Researcher: The nanobody covers a mostly helical surface of a globin from Desulfobacterales, where aromatic side chains lie among charged ones.

The target sequence is: MNIEKLTEITPDLSKMPEKAISELSEKMDLLLAEMNEIMCKRPDVKSLVGEDNIQMMKDNHANHLRFVYSLLKQYNKKVLVDTVCWVYRSYRSRGFHVNYWAAQINTWIEIFKKHLSNTTYEAISPLYEWFSITIPHFSNLSDEELSNAQISVSCDKET

The starting nanobody is: QVQLAETGGGLVQPGGARTLSCAASESNSELVSMGWYRQAPGKPRELVAEIHGDAYGLYGDSLKGRFTISRDNAANTVNLQMNNLAPEDTALYYCNAEFKHGKKTYDYWGQGTQVTVSS

This is the structural model for those sequences.
Amino acid sequence: MNIEKLTEITPDLSKMPEKAISELSEKMDLLLAEMNEIMCKRPDVKSLVGEDNIQMMKDNHANHLRFVYSLLKQYNKKVLVDTVCWVYRSYRSRGFHVNYWAAQINTWIEIFKKHLSNTTYEAISPLYEWFSITIPHFSNLSDEELSNAQISVSCDKET
Amino acid sequence: QVQLAETGGGLVQPGGARTLSCAASESNSELVSMGWYRQAPGKPRELVAEIHGDAYGLYGDSLKGRFTISRDNAANTVNLQMNNLAPEDTALYYCNAEFKHGKKTYDYWGQGTQVTVSS
């Protein structure tokens, strides 16, 4: 599946209720703290993100919430798809395992069900369904892009 | 062709601040991300910060809180605001830009700009 087809299957979030956006913003610190706690306590967390990447994982949780909040305020399908594509490739290249994406998304869904009102959760759930069903497609695209980036691997700046 | 123009290096006193800037020339390719790496003498090159779009920032583990990356999309320019600088921040700072040419991504690197924090 290519970028164009991934964009076609994005949910329509252009009419997101203001109450849902406000609730996400108000609870952002709570949601972030819960996500960090749950993921850091996983027995397999270092296998998922790499030995030295726990802080990078926590930074990604914060980035994710800020990005989703921004997307809900001003929805753009191209921005959504391009950002997810970059996120997959960037974190994969830094040692994140392909199994990280399912672990992350499933954990967000659990946290949102626990802490968000039913109305807010139902409003955002199509986005998280899209995140879930597109994992294999974005994983394949990122692996293909990393293979095709041989020039970047042979850059003149080596440590 | 992509060219990177780095500015903002130089000598700084401890506790001082400095802003590094890097502008990428436009081409027939899509700018994906921009960022900064650094290399101190005798140490490996390390990630300082990288940004996608105008908001998705990624920072080296020890640098968040003192350094802030931002991007001016209209000018294809990335800025690194460095605060509370210490001698340990002395390094050659390299601008990095990722561009997509068709289906491939390519990394481009600046020549580096020296930041020296005198003790």
């Amino acid at each position: 599946m290519n970028i164009e087809k991934l964009t076609e299957i994005t949910p329509d979030l252009s009419k997101m209720p203001e109450k849902a956006i406000s609730e996400l913003s108000e609870k952002m610190d709570l949601l972030l703290a819960e996500m960090n706690e749950i993921m850091c306590k996983r027995p397999d967390v270092k296998s998922l993100v790499g030995e030295d990447n726990i802080q990078m994982m926590k930074d990604n949780h914060a980035n994710h919430l800020r990005f989703v909040y921004s997307l809900l305020k001003q929805y753009n399908k191209k921005v959504l798809v391009d950002t997810v594509c970059w996120v997959y490739r960037s974190y994969r290249s830094r040692g994140f395992h392909v199994n990280y994406w399912a672990a992350q998304i499933n954990t967000w869904i659990e946290i949102f069900k626990k802490h968000l009102s039913n109305t807010t959760y139902e409003a955002i759930s199509p986005l998280y369904e899209w995140f879930s069903i597109t994992i294999p497609h974005f994983s394949n695209l990122s692996d293909e892009e990393l293979s095709n980036a041989q020039i970047s691997v042979s850059c003149d700046k080596e440590t | 062709q992509v060219q990177l123009a780095e500015t903002g290096g130089g000598l700084v006193q401890p506790g001082g601040a400095r802003t590094l800037s890097c502008a990428a020339s436009e081409s027939n390719s899509e700018l994906v991300s921009m960022g900064w790496y650094r290399q101190a003498p005798g140490k490996p090159r390390e990630l300082v910060a990288e940004i996608h779009g105008d908001a998705y920032g990624l920072y080296g583990d020890s640098l968040k809180g003192r350094f802030t990356i931002s991007r001016d999309n209209a000018a294809n320019t990335v800025n690194l605001q460095m605060n509370n600088l210490a001698p340990e921040d002395t390094a050659l700072y390299y601008c990095n830009a990722e561009f997509k040419h068709g289906k491939k991504t390519y990394d481009y690197w600046g020549q580096g700009t020296q930041v020296t924090v005198s003790s």

Modeller: That surface includes target F67, W86 and Y91, bordered by K78, D82, R89 and R94. Numbering is sequential along each chain, with no antibody scheme, and all mutations are in the binder. The structures and binding effects are model predictions, so experiments might show something different.

Researcher: What does L58P/T105E do?

Modeller: Predicted binding is reduced, so the starting design remains the current lead. In CDR2, L58 rests against target Y91 and R94, while T105 in CDR3 grazes target A149 and S152. The mutant has no reliable pose. Proline may distort the backbone, but either mutation could be responsible.

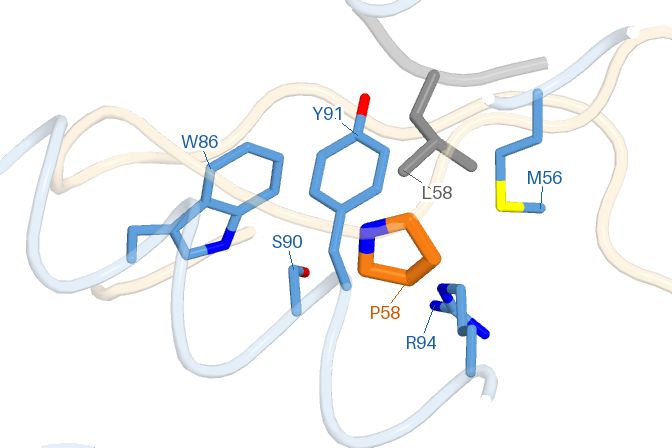
L58P laid onto the earlier pose near target W86, Y91 and R94, with the old side chain gray, the new one orange and target residues blue. Each close-up shows one of several predicted models, with close polar atoms joined by dashes; some don't hold up in repeat predictions, and the text doesn't count them.

Researcher: And E98G/K100R, both in CDR3?

Modeller: It ranks worse. Binder E98 forms a salt bridge with target R89, and binder K100 with target E145. Glycine cannot keep the first, a plausible cost, though the mutant cannot be placed with confidence.

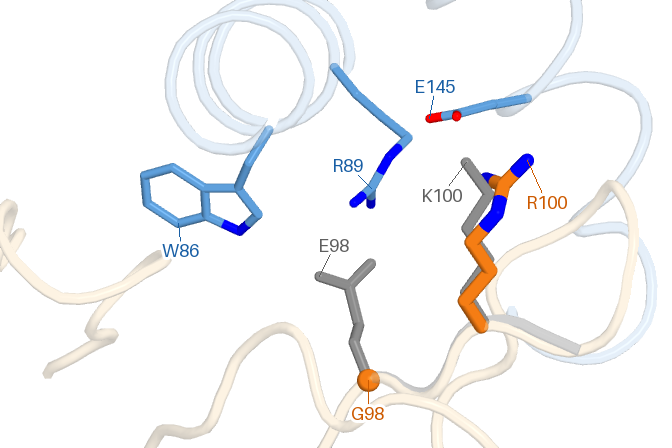
E98G/K100R laid onto the earlier pose, with target W86, R89 and E145.

Researcher: How about K100R/T105Y?

Modeller: Predicted binding is improved, making this the current lead. R100 gives up the bridge to target E145, but Y105 lies against target R89, E145 and Q150 and hydrogen-bonds to E145. Binder Y105 and W109 also pair their backbones with target I151 and V153, respectively. The tyrosine's broad ring probably helps, though its effect is not isolated.

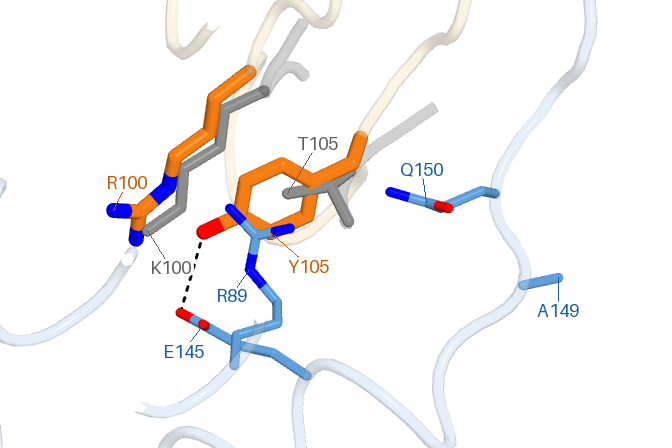
K100R/T105Y beside target R89, E145, A149 and Q150.

Researcher: What happens with E98V/Y105N?

Modeller: That mutant ranks far worse, and its pose is uncertain. Valine cannot reproduce E98's salt bridge to target R89 or hydrogen bond to target Q150, and asparagine lacks Y105's ring. Both mutations may weaken the same patch.

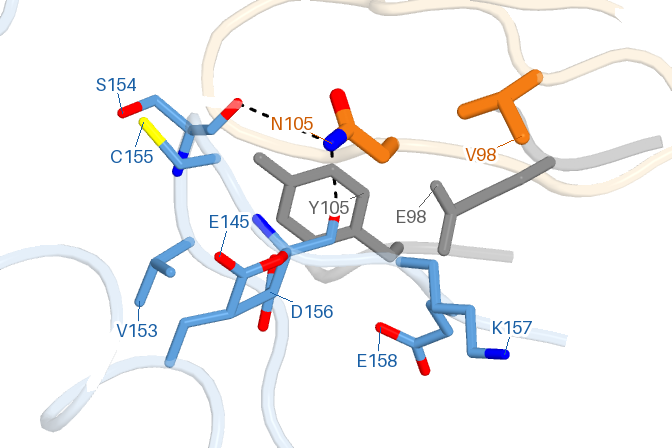
E98V/Y105N with target E145 and V153 through E158.

Researcher: And Y105R/D107Q?

Modeller: Predicted binding is essentially unchanged, and neither mutation is kept. R105 still lies against target R89 and hydrogen-bonds to target Q150 and the E145 backbone. Q107 retains backbone bonds to target I151 and V153 and adds contact with Q150 and S152. These may offset the repulsion from binder R105 and R100 approaching target R89.

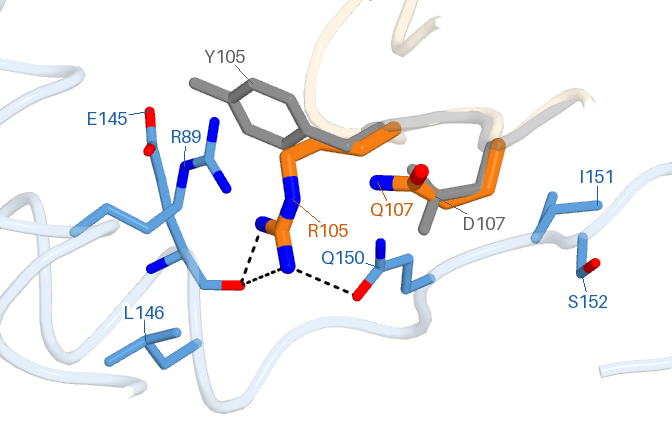
Y105R/D107Q among target R89, E145, Q150, I151 and S152.

Researcher: What about Y56V/Y108T?

Modeller: It ranks about the same, so the current lead stays. Y56 in CDR2 hydrogen-bonds to target N60 and nestles among N63, F67, T83, W86 and V87. Valine only skims that area, and T108 loses Y108's contact with target V153. The pose shifts, breaking binder E30's bridge to target K78 but bringing binder P44 against target D52 and binder H52 against target D82, which may compensate.

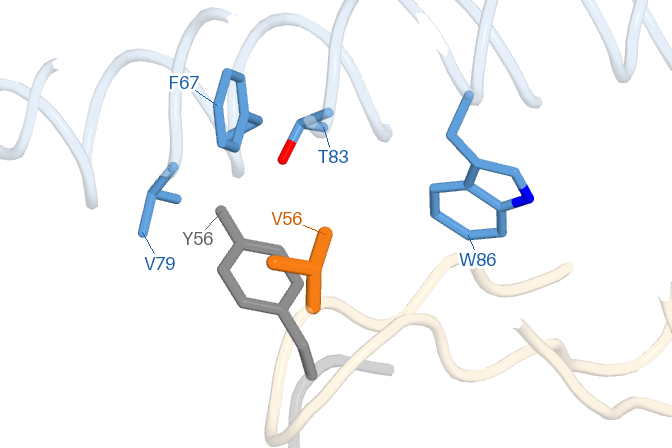
Y56V with the old binder laid onto the new pose, near target F67, V79, T83 and W86.

Researcher: How does V32Y/R100N fare?

Modeller: Predicted binding is sharply reduced, with no dependable pose. V32 in CDR1 only brushes target W86 and R89, as binder R100 does target E145. Such light contacts do not explain the drop.

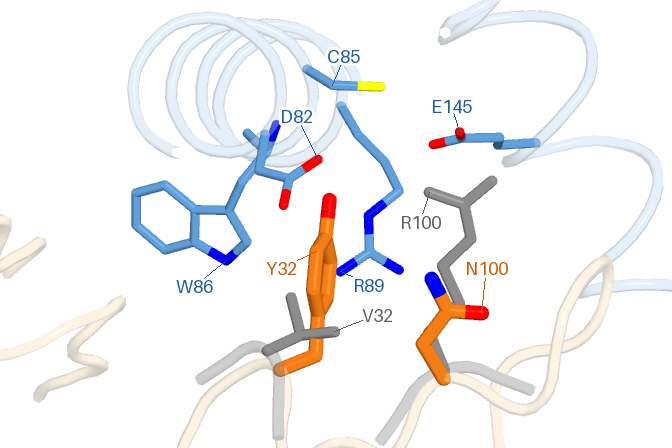
V32Y/R100N with target D82, W86, R89 and E145.

Researcher: And Y56G/K103R?

Modeller: It ranks far worse and cannot be reliably placed. Glycine removes Y56's ring and loosens the backbone, while arginine replaces a CDR3 lysine that bridges to target E144. Since the valine mutant tolerates losing the ring, added flexibility or the change at 103 may matter.

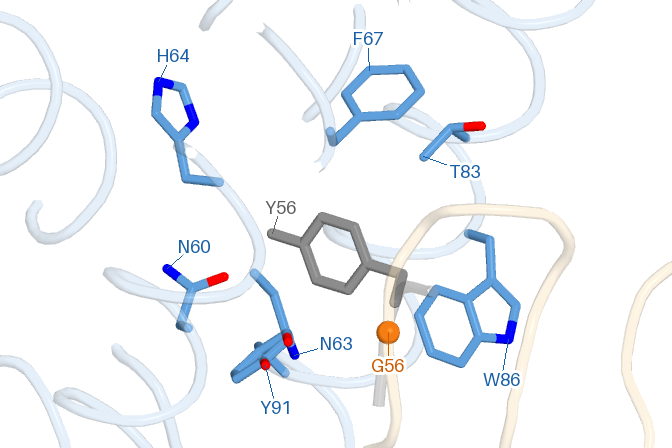
Y56G near target N60, N63, F67, W86 and Y91.

Researcher: What does H52G/Y106Q give?

Modeller: Predicted binding is greatly improved, and this becomes the current lead. H52 in CDR2 touches target T83 and W86, hydrogen-bonding to T83, whereas glycine hardly reaches either. Q106 drops Y106's contact with target I151. The pose shifts: binder V32 meets target D82, and binder S33 and D54 hydrogen-bond to target W86 and S70, respectively. Binder Y37, L47 and E50 release target R94. Removing histidine may let the binder settle around target W86, though Y106Q could contribute.

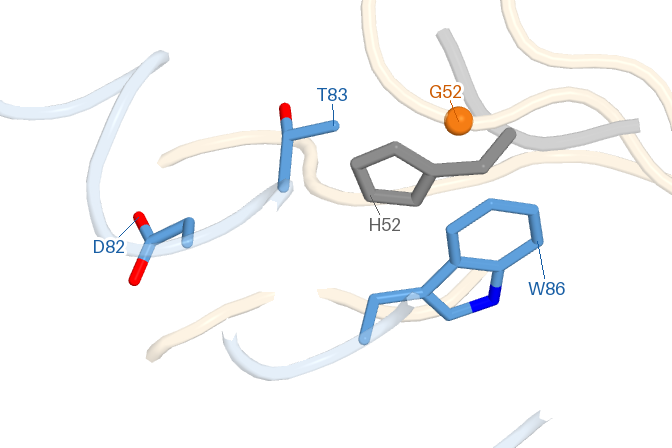
H52G beside target D82, T83 and W86.

Researcher: And Y56W/G57L?

Modeller: This ranks better and takes over as the current lead. W56 keeps tyrosine's contacts with target N63, F67, W86, V87 and Y91, adds H64, and hydrogen-bonds to Y91 instead of N60. L57 preserves the backbone bond to target N63, while binder D54 loses its bond to target S70. The larger ring plausibly fills this aromatic patch better, but leucine may share the credit.

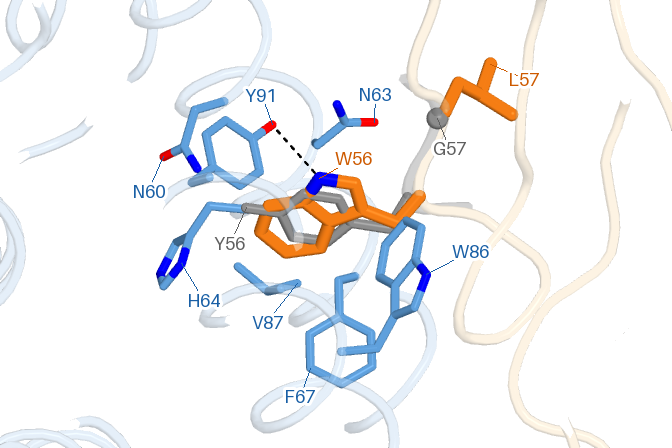
Y56W/G57L among target N63, H64, F67, W86 and Y91.

Researcher: What about G52L/E98D?

Modeller: Predicted binding is reduced. L52 presses against target T83 and W86, and the shorter D98 still bridges to target R89. However, binder E30 loses its bridge to target K78, and binder E50 leaves target W86. Renewed bulk at 52 may disturb the fit, as might the shorter reach at 98.

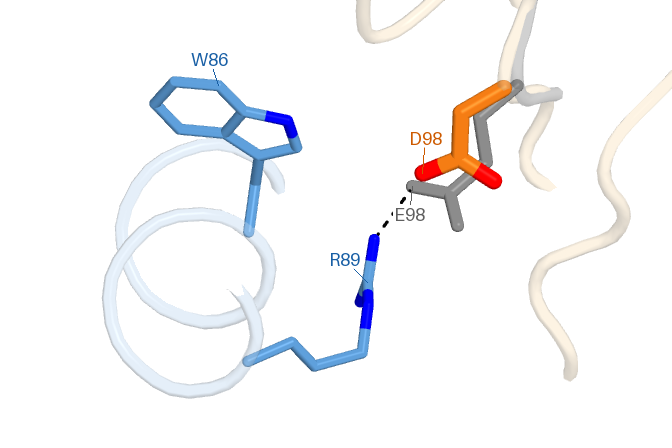
E98D with target W86 and R89.

Researcher: How does E50F/E98L compare?

Modeller: It ranks far worse, without a trustworthy pose. E50 in CDR2 lies against target W86, where phenylalanine could crowd, and leucine at 98 cannot pair with the charge of target R89. Either could account for the loss.

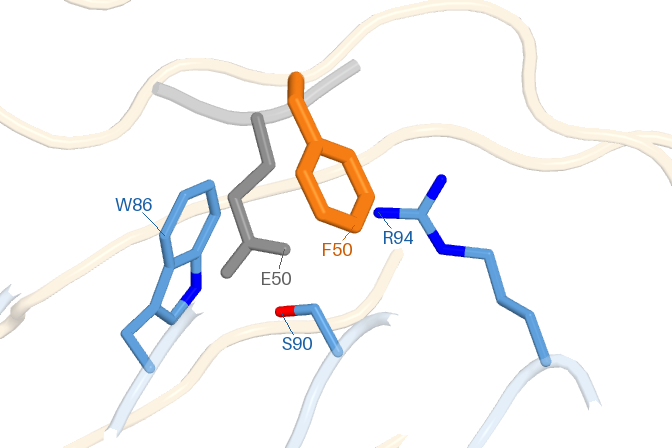
E50F near target W86, S90 and R94.

Researcher: And S33M/Y59D?

Modeller: That pair ranks worse. M33 still touches target W86 but lacks serine's hydrogen bond to it, and D59 loses Y59's glancing contact with target R94. Binder E30 also approaches the like-charged target D82. The missing hydrogen bond is a plausible cause.

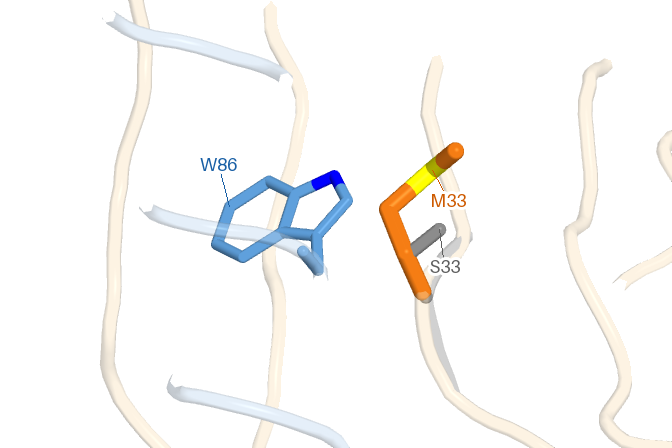
S33M beside target W86.

Researcher: What comes of E30S/Y105V?

Modeller: Predicted binding is about unchanged, and the current lead stands. S30 loses the bridge to target K78. V105 keeps contact with target R89 and E145 but gives up I3, C85 and a hydrogen bond to D82. Binder R100 gains a bridge to target E145, possibly compensating, while trading one like-charged neighbour, target K78, for R89.

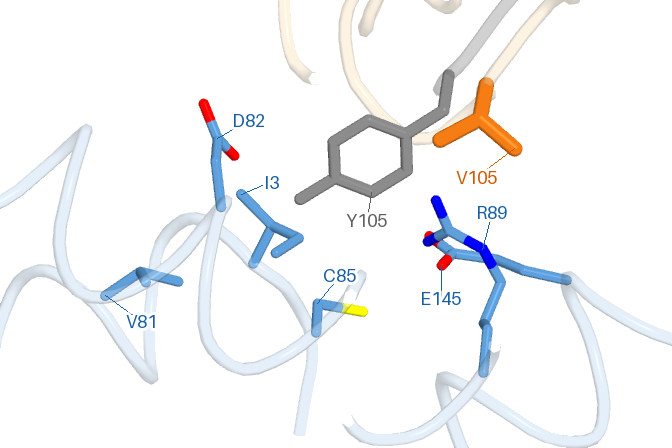
Y105V among target I3, D82, C85, R89 and E145.

Researcher: And S33T/L58S?

Modeller: Here predicted binding is reduced. T33 touches target W86 but, despite its hydroxyl, loses the hydrogen bond. S58 stays against target W86 and hydrogen-bonds to R94, yet loses leucine's contact with Y91. Binder V32 also leaves target W86, suggesting a looser fit around the aromatic patch.

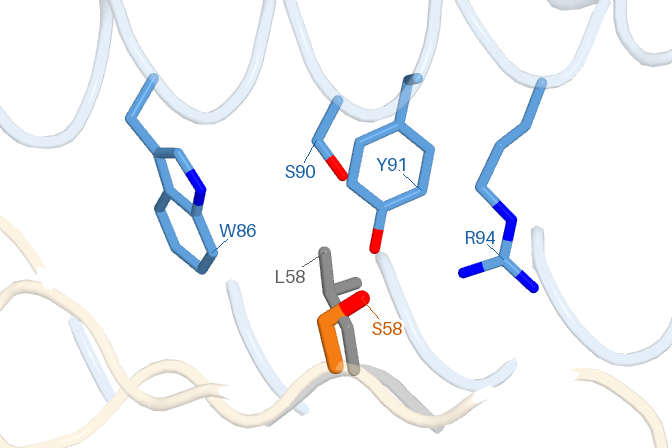
L58S with target W86, S90, Y91 and R94.

Researcher: What does E50Q/L57K do?

Modeller: It ranks far worse. Q50 still meets target W86 and K57 keeps the backbone bond to target N63, so local contacts do not explain it. The pose shifts, separating binder V32, R100 and K103 from target D82, I3 and E4, respectively. A more positive CDR2 may be unwelcome near target R66 and R94.

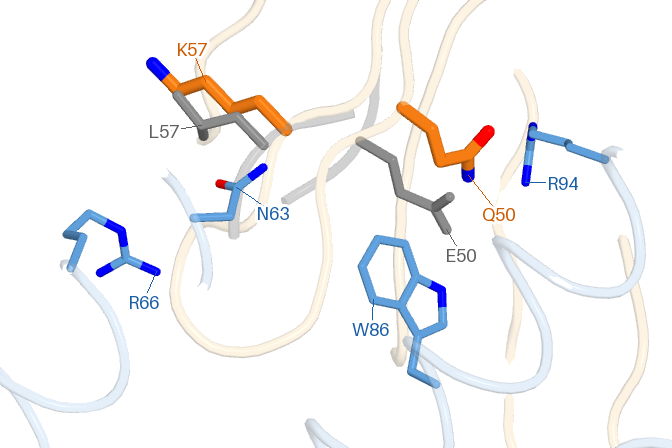
E50Q/L57K near target N63, R66, W86 and R94.

Researcher: How about Y59F/Y105N?

Modeller: Predicted binding is greatly reduced. In a shifted pose, F59 meets target M56 and Y91, while N105 replaces tyrosine's broad contacts with just a hydrogen bond to target E145. Binder E50 gains a bridge to target R94, and binder E30 loses its bridge to target K78. Lost packing at 105 may outweigh the gains.

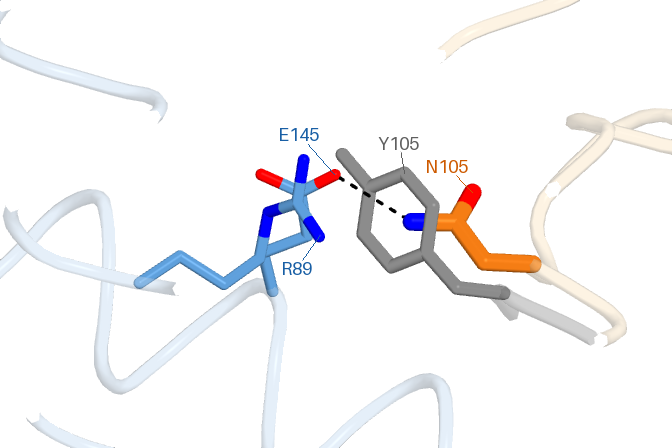
Y105N with the old binder laid onto the new pose, beside target R89 and E145.

Researcher: Which design is best overall?

Modeller: The one carrying H52G/Y56W/G57L/K100R/T105Y/Y106Q, which ranks far better than the start and has a confidently predicted interface.

Its sequence is: QVQLAETGGGLVQPGGARTLSCAASESNSELVSMGWYRQAPGKPRELVAEIGGDAWLLYGDSLKGRFTISRDNAANTVNLQMNNLAPEDTALYYCNAEFRHGKKYQDYWGQGTQVTVSS

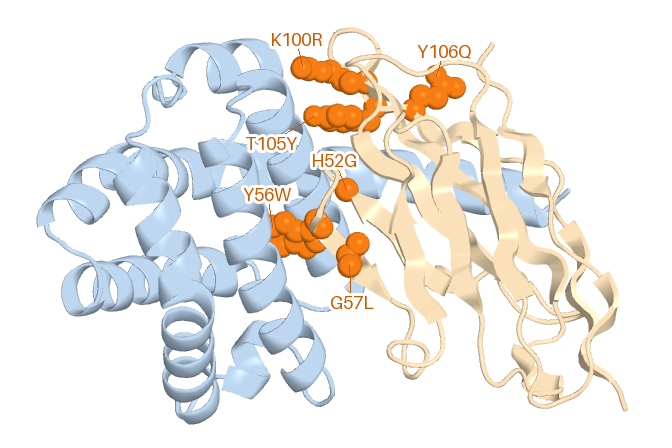
The whole final complex, with the target pale blue, the binder pale orange and side chains that differ from the start as orange spheres.

Researcher: So what does this target want from a binder?

Modeller: The mutations come in pairs, so single-position preferences are inferences. The predictions favor a close fit around target W86 and Y91: tryptophan at binder 56, leucine at 58, a hydrogen-bonding serine at 33 and minimal bulk at 52, with the backbone at 57 bonding to target N63.

Around that core, they favor binder E98 paired with target R89, and a side chain at 105 that lies against the same arginine. Tyrosine does so, as do valine and arginine in mutants that rank about level. Binder R100, D61 and K64 add salt bridges to target D82, R94 and D59, respectively, while binder E30's bridge appears dispensable.

The predictions argue against uncharged residues at binder 98, asparagine at 105, glycine at 56, proline or serine at 58, and making 50 and 57 more positive together.